Mutating a minibinder against NrdI

The surface of NrdI that the binder covers is made largely of loops, bordered by short stretches of helix and strand. The binder is a helical protein of 90 residues. All structures and effects described here are computed, coming from a model that predicts the complex and rates its interface, and none is measured.

The target sequence is: MLIVYDSMTGNVKRFISKLSLPAVQIQNQMTIDEPYVLITYTTGFGQIPEKVSSFLQKNSKYLIGVAASGNRNWGERFAKSADLISASYNVPVISKFELSGTKSDVEYFKQEVSRIASY

The starting binder is: GEKEKKKIAKILLQTFDDNSLFRELMGGEEFEEEEFEELEDDEEYRREYKRFNKLSKGYIKKLIKAYDNGESKEVLLKIFKEAVKEFLSQ

Predicted structure:
């Protein structure tokens, strides 16, 4: 299962380093033509990062799920970018994690991706 | 020093989930992947986060209130600058 991601402060990148899954970071004018899960961060007051939003406008066909990093101090806005992407593209939110994620966050994400991939 | 200041700024940025305010504070500079290496230890980072957790929560509440009240970006940036200044004074 391919992971597509973007990271600003290294949290998502560190989470991905714990997964041992094939992963690519979003690049300008990138095209993905196989099923993938998106892992992103949240910006502003619960917004989707602009680079991620632009990527999804051109690459939504193969998106099968989304996860996001965030900070629980934001309450209802915690990792809100995942909710916005899920609503806009009709895909499940796989998980939300704080910062770079715990071991439990990594294990949960891997379980959920495996469930979706076998489906 | 400058290394400690940069480390604290990154903790504040990640605490607020808001790189756009951080970019405006820094004059519009792009955040580069190379700065990731300065925070190599996830446990050290989490310890620093916990140390400043109460201060972080307070400024996040101020930011949410101002945002929900329709305050200008200038007001939001001012609150963020106050947070950075107070964090650096620790």
């Amino acid at each position: 299962m391919l992971i597509v991601y973007d990271s600003m402060t290294g949290n998502v990148k560190r989470f991905i380093s714990k997964l041992s899954l094939p992963a690519v970071q979003i690049q300008n004018q990138m095209t993905i033509d196989e099923p993938y899960v998106l892992i992103t961060y949240t910006t502003g007051f619960g917004q989707i990062p602009e680079k991620v939003s632009s990527f999804l406008q051109k690459n939504s066909k193969y998106l099968i799920g989304v996860a996001a990093s965030g900070n629980r101090n934001w309450g209802e806005r915690f990792a809100k970018s995942a909710d916005l992407i899920s609503a806009s593209y009709n895909v499940p939110v796989i998980s939300k994690f704080e910062l770079s994620g715990t071991k439990s966050d990594v294990e949960y994400f891997k379980q959920e991706v495996s469930r979706i991939a076998s489906y | 020093g400058e290394k400690e200041k940069k480390k604290i700024a990154k903790i504040l940025l990640q605490t607020f989930d808001d790189n756009s305010l951080f970019r405006e504070l820094m004059g519009g500079e792009e955040f580069e992947e190379e700065e990731f290496e300065e925070l190599e230890d996830d446990e050290e980072y989490r310890r620093e986060y916990k140390r400043f957790n109460k201060l972080s929560k307070g400024y996040i509440k101020k930011l949410i209130k101002a945002y929900d009240n329709g305050e200008s970006k200038e007001v939001l940036l001012k609150i963020f600058k106050e947070a950075v200044k107070e964090f650096l004074s620790q």

Each candidate is built on, and compared with, the working design, meaning the best one so far.

1. The first candidate changes I to Q at position 60, in the binder's fourth helix. The model cannot place the starting binder reliably, so I60 has no contacts to describe. The mutation is predicted to be beneficial and enters the working design. Q60 hydrogen-bonds to the target's N73 and rests against N73 and W74. An amide offers polar bonding that isoleucine cannot, which may help settle the pose.

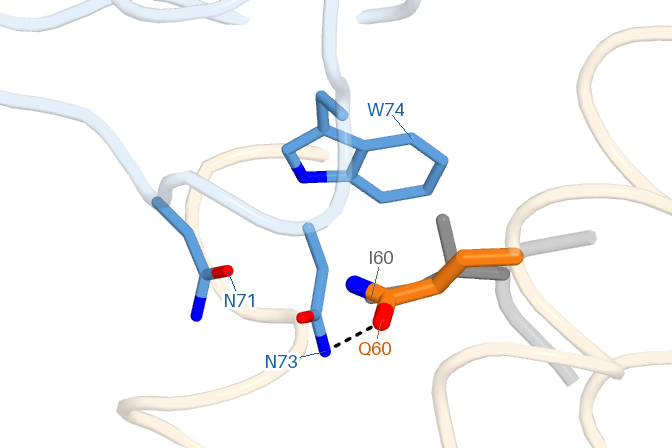
I to Q at position 60 beside target N71, N73 and W74, with the old side chain gray, the new one orange and the target's residues blue. Dashes in these pictures mark polar contacts in a single prediction; the text follows the consensus of the predictions, so the two can differ.

2. In the third helix, E to G at position 33 removes a side chain lying against the target's K13. The predicted effect is neutral, and the working design stays. G33 only grazes target M8, T9 and G10, while binder E34 forms a salt bridge with K13, perhaps compensating.

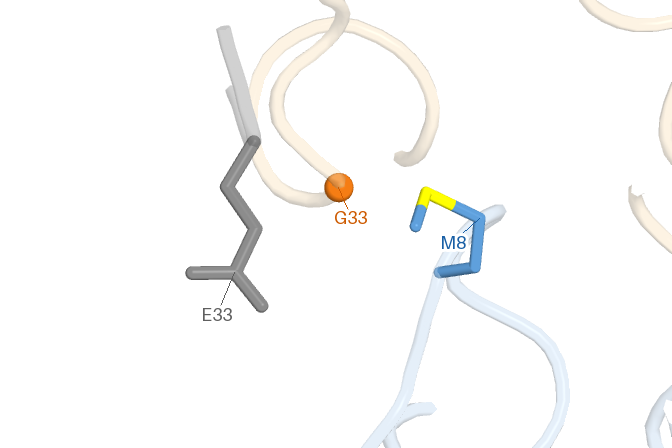
E to G at position 33 near target M8, with the old binder laid onto the new pose.

3. Three mutations come together: Q to D at position 14, D to G at position 17 and N to P at position 19. Q14, in the first helix, hydrogen-bonds to target N11 and touches L99; loop residue D17 has no stable partner; N19, in the second helix, meets target G44. By the model, this candidate is more likely to bind, and all three are kept. D14 adds a hydrogen bond to target T9, G17 bonds backbone to backbone with G44, and P19 sits against target M8 and T43. Each could help, but their shares cannot be separated.

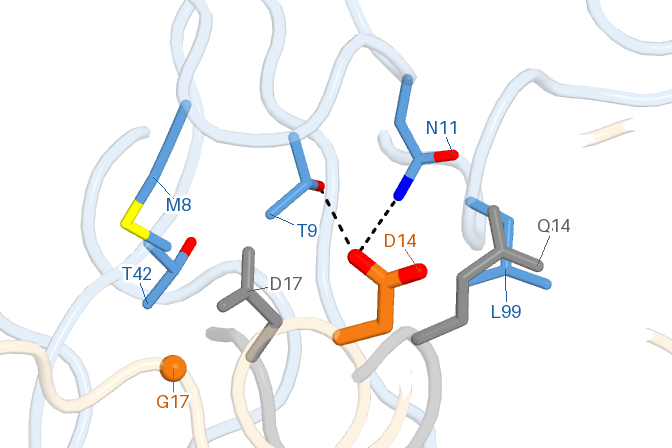
Q to D at position 14 and D to G at position 17, with target M8, T9, N11, T42 and L99.

4. Next is T to V at position 15, a first-helix residue with a backbone hydrogen bond to target W74. The model finds this beneficial, so V15 is carried forward. That bond persists, and binder L63 now touches W74. Replacing a hydroxyl with a methyl may improve packing within the binder, though the evidence is indirect.

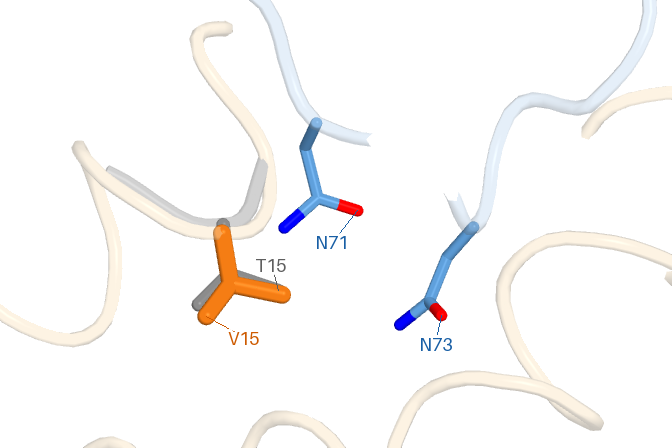
T to V at position 15, with target N71 and N73.

5. E to L at position 40 replaces a third-helix residue that lies along target R14 and forms a salt bridge with it. The candidate is about as likely to bind, by the model, and is set aside. L40 touches target G10 and R14, so nonpolar contact may offset the lost charge pair.

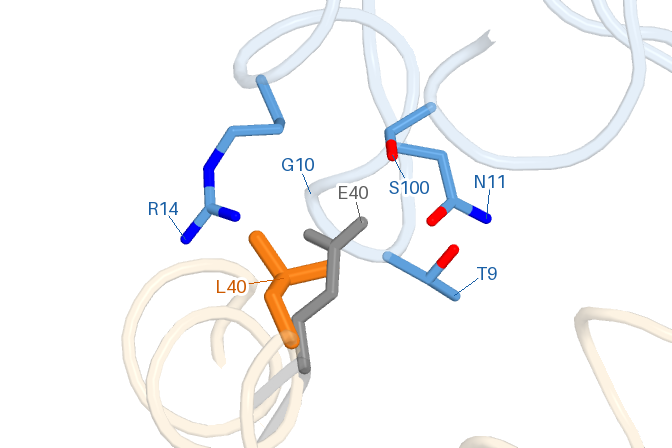
E to L at position 40, with target G10, N11 and R14.

6. K to E at position 10 reverses the charge of a first-helix residue that hydrogen-bonds to the backbone of target T9. The prediction is strongly deleterious, and K10 stays. E10 touches T9 and pairs with target R14, but binder D41 loses its own salt bridge there, and binder E33 loses its bond to target G10. The new pair apparently cannot make up for the bonds given up.

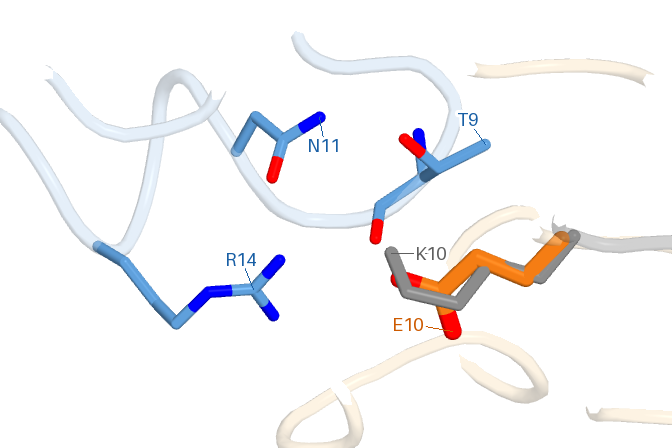
K to E at position 10, with target T9, N11 and R14.

7. This candidate combines D to Y at position 14 with L to S at position 76. D14 bonds to target T9 and N11 and touches L99, while L76, in the fifth helix, rests on target F45. The model makes it far less likely to bind, and both are dropped. Y14 reaches the backbone of target G70 and L99 but loses the aspartate's hydrogen bonds, and S76 leaves F45. Binder E40 also loses its salt bridge. Either mutation could be responsible.

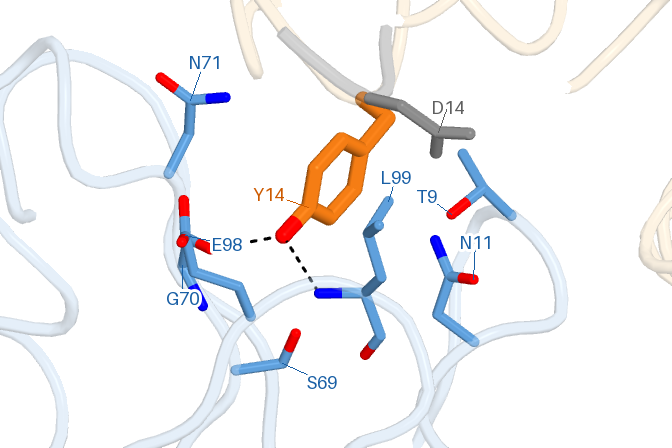
D to Y at position 14, with target T9, N11, G70 and L99.

8. Y to T at position 67 shrinks a fourth-helix residue that lies on target F45 and hydrogen-bonds to Q47. The change is predicted to be neutral and is not adopted. T67 scarcely reaches target F45 and R77, and binder L76 slips off F45. The tyrosine's contacts seem dispensable here.

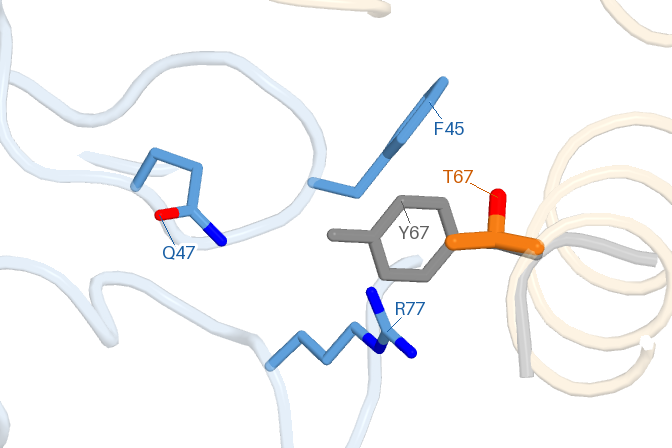
Y to T at position 67, with target F45, Q47 and R77.

9. N to T at position 53 is paired with Y to S at position 67. N53, also in the fourth helix, hydrogen-bonds to target N71 and N73, and Y67 meets F45 and Q47. Together they are predicted to be deleterious, so neither is kept. T53 retains only a backbone bond to N73, and S67 hardly touches F45. Since threonine is tolerated at 67, suspicion falls on the lost amide at 53, without proof.

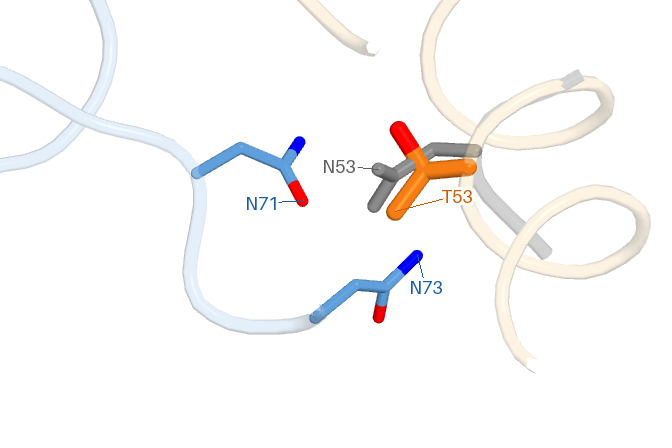
N to T at position 53, with target N71 and N73.

10. F to E at position 36 puts a charge in place of a third-helix ring that rests on target T9. Binding becomes less likely, by the model, and F36 remains. E36 just brushes target K13, and binder E33 loses its hold on target S7 and M8. The ring may both cover T9 and keep its helix in position.

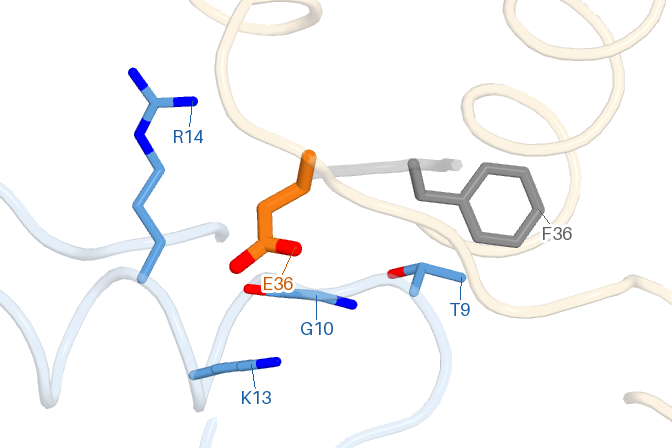
F to E at position 36 near target T9, G10, K13 and R14, with the old binder laid onto the new pose.

11. Y to L at position 67 returns to the tyrosine that contacts target F45 and Q47. The model rates it deleterious, leaving the working design unchanged. L67 still touches F45, but binder L63 no longer does. Losing the Q47 bond is an unlikely cause, since threonine loses it too; leucine's shape may instead disturb its neighbours.

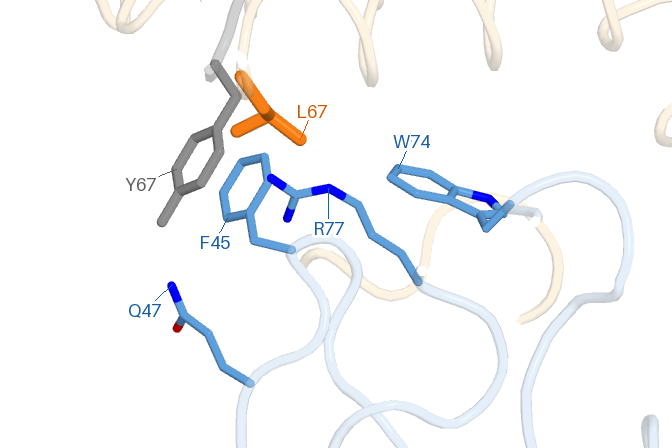
Y to L at position 67, with target F45, Q47, W74 and R77.

12. K to Y at position 10 and D to M at position 14 replace two residues that hydrogen-bond to target T9, with D14 also bonding to N11. This candidate is much less likely to bind, by the model, and is discarded. Y10 finds no lasting partner, M14 merely touches T9, and binder L13 and E33 lose contacts along the same stretch. That loop probably needs polar partners, although the two effects are entangled.

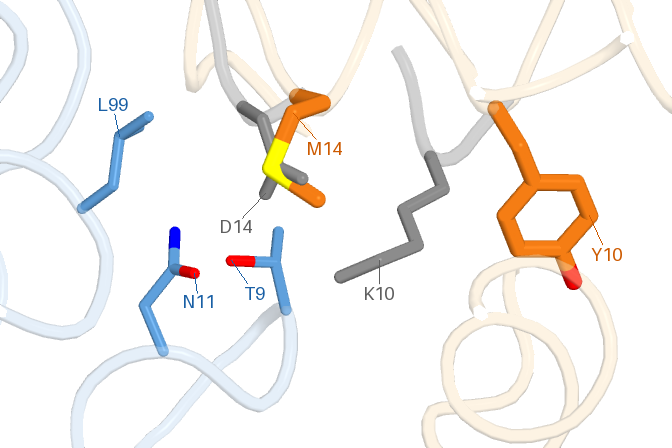
K to Y at position 10 and D to M at position 14, with target T9, N11 and L99.

13. Q to Y at position 60 alters a residue that now hydrogen-bonds to target N71 and N73 and lies against W74. A strongly deleterious effect is predicted, so Q60 stays. Y60 touches N73 and W74 without the hydrogen bonds, and binder L63 comes away from W74. As with the original isoleucine, nonpolar bulk seems a poor substitute for the amide.

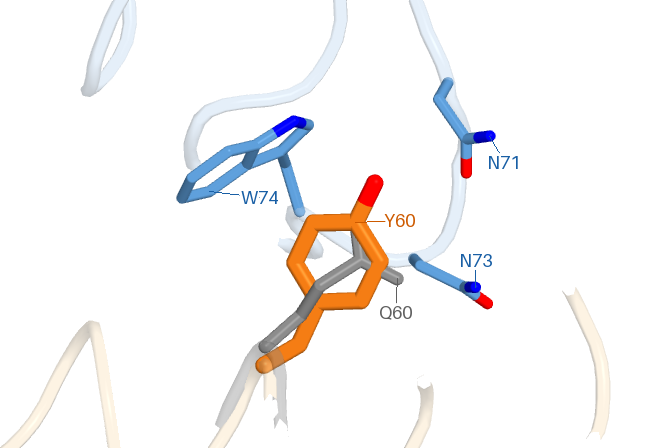
Q to Y at position 60, with target N71, N73 and W74.

14. Here the mutations are D to F at position 14, E to D at position 32 and F to Y at position 36. D14 bonds to target T9 and N11, loop residue E32 has no regular contact, and F36 covers T9. The model finds binding far less likely, and all are rejected. No reliable pose emerges, so there are no contacts to interpret. Every candidate replacing D14 has fared badly, but always with other mutations present.

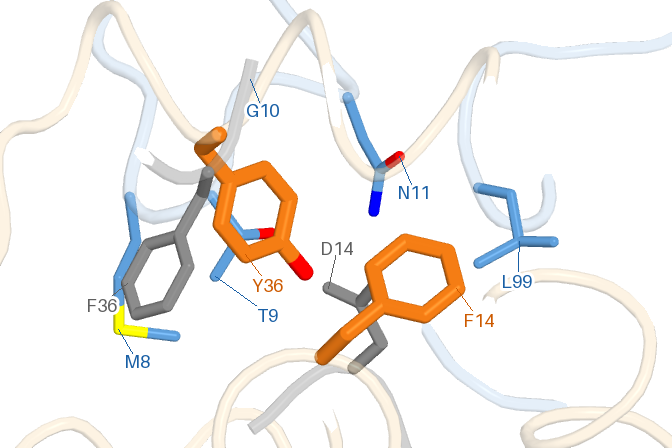
D to F at position 14 and F to Y at position 36, laid onto the earlier design's pose near target M8, T9, N11 and L99.

15. E to D at position 33 accompanies N to E at position 53. E33 now spans target S7 to G10, hydrogen-bonding to S7, Q25 and the G10 backbone; N53 bonds to target N71 and N73. The pair is predicted to be deleterious and is not retained. The shorter D33 keeps only the Q25 hydrogen bond, while E53 loses the side-chain bond to N73 and approaches target E98. Charge repulsion is a plausible cause, especially as glycine at 33 was tolerated earlier, but neither mutation is isolated.

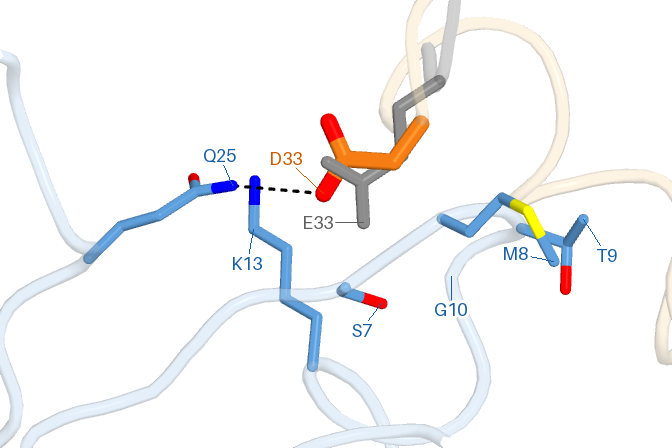
E to D at position 33, with target S7, M8, G10 and Q25.

16. Y to F at position 67 removes the hydroxyl that bonds to target Q47 from the ring lying on F45. The predicted result is neutral, and Y67 stays. F67 still rests on F45, again suggesting that the Q47 bond contributes little.

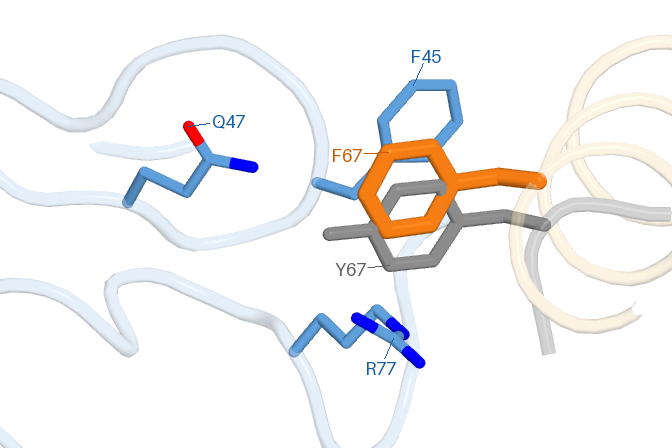
Y to F at position 67, with target F45, Q47 and R77.

17. E to R at position 2 reverses a charge at the start of the first helix, which has no stable contact with the target. By the model, the candidate is more likely to bind, and it becomes the working design. R2 makes no contact either, and binder P19 leaves target T43. The contacts do not explain this gain.

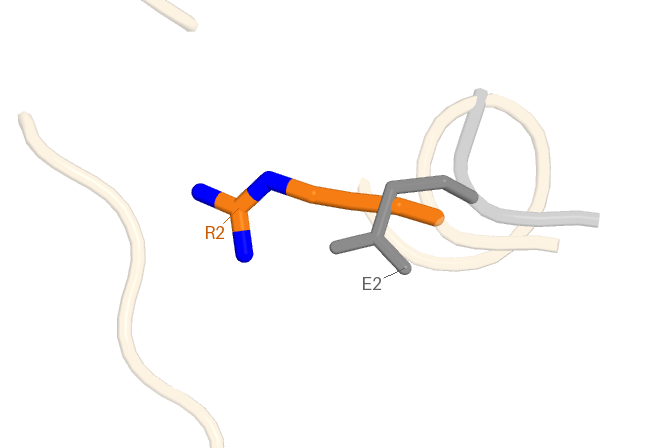
E to R at position 2, with no target residue close enough to be drawn.

18. E to L at position 40 returns, now with F to M at position 80. E40 pairs with target R14, whereas F80, in the fifth helix, has no steady partner on the target. The combination is predicted to be beneficial, and both are kept. L40 touches target G10 and R14, binder K10 settles against target T9, and M80 stays off the interface. L40 alone was neutral on an earlier design, so M80 may act indirectly, or the two may work together.

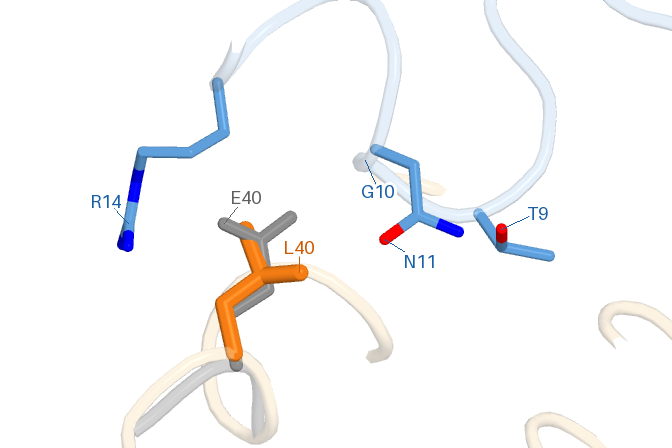
E to L at position 40, with target T9, G10, N11 and R14.

19. G to Q at position 17 comes with F to V at position 22. G17 bonds through its backbone to target G44, and F22, in the second helix, makes no consistent target contact. The model judges this candidate more likely to bind, and both mutations are adopted. Q17 keeps that bond, adds hydrogen bonds to the backbone of target G44 and N71, and nestles against T42, T43 and W74. Its long polar side chain plausibly fills space that glycine leaves empty, although V22, still off the interface, may contribute.

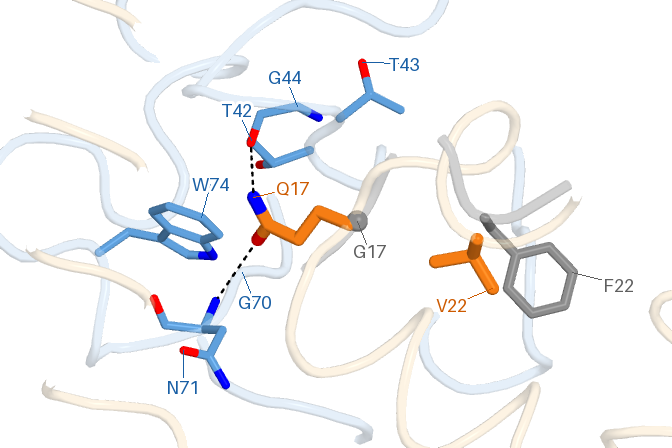
G to Q at position 17 and F to V at position 22, with target T42, T43, G44, N71 and W74.

Candidate 19 is the best overall, with a confidently modelled interface and a far greater predicted likelihood of binding than the start. It differs from the start in carrying R2, D14, V15, Q17, P19, V22, L40, Q60 and M80.

Its sequence is: GRKEKKKIAKILLDVFQDPSLVRELMGGEEFEEEEFEELLDDEEYRREYKRFNKLSKGYQKKLIKAYDNGESKEVLLKIMKEAVKEFLSQ

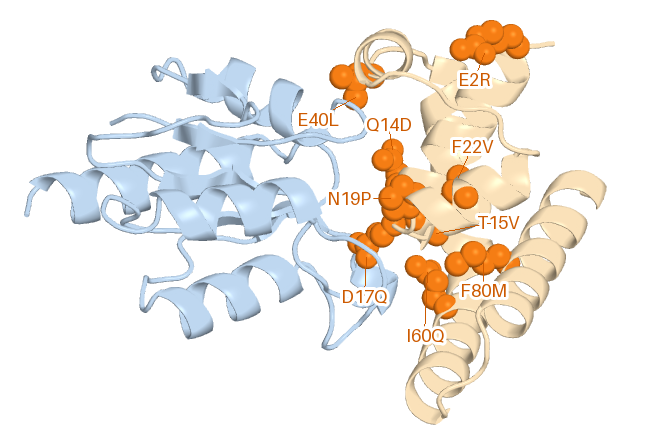
The whole final complex, with the target pale blue, the binder pale orange and side chains that differ from the start as orange spheres.

The predictions favor well-placed polar groups at two patches of NrdI. Around target T9 and N11, they favor binder K10 as a hydrogen-bond donor and a short acid at 14, with the F36 ring covering T9. Around target N71, N73 and W74, they favor amides: glutamine at binder position 60 most clearly, with asparagine at 53 and glutamine at 17 supported only by combined mutations. Nonpolar binder residues V15, L63 and L76 adjoin these patches, the latter two resting on target F45, while binder E37, D41 and D68 pair with target K13, R14 and R77, though these pairs are not tested by mutation.

Binder position 40 accepts glutamate or leucine, and 67 accepts tyrosine, phenylalanine or threonine but fares worse with leucine. The predictions argue against an acid at binder position 10 or 36 and against tyrosine at 60, and more tentatively against bulky nonpolar residues at 14 or an acid at 53, next to the target's E98.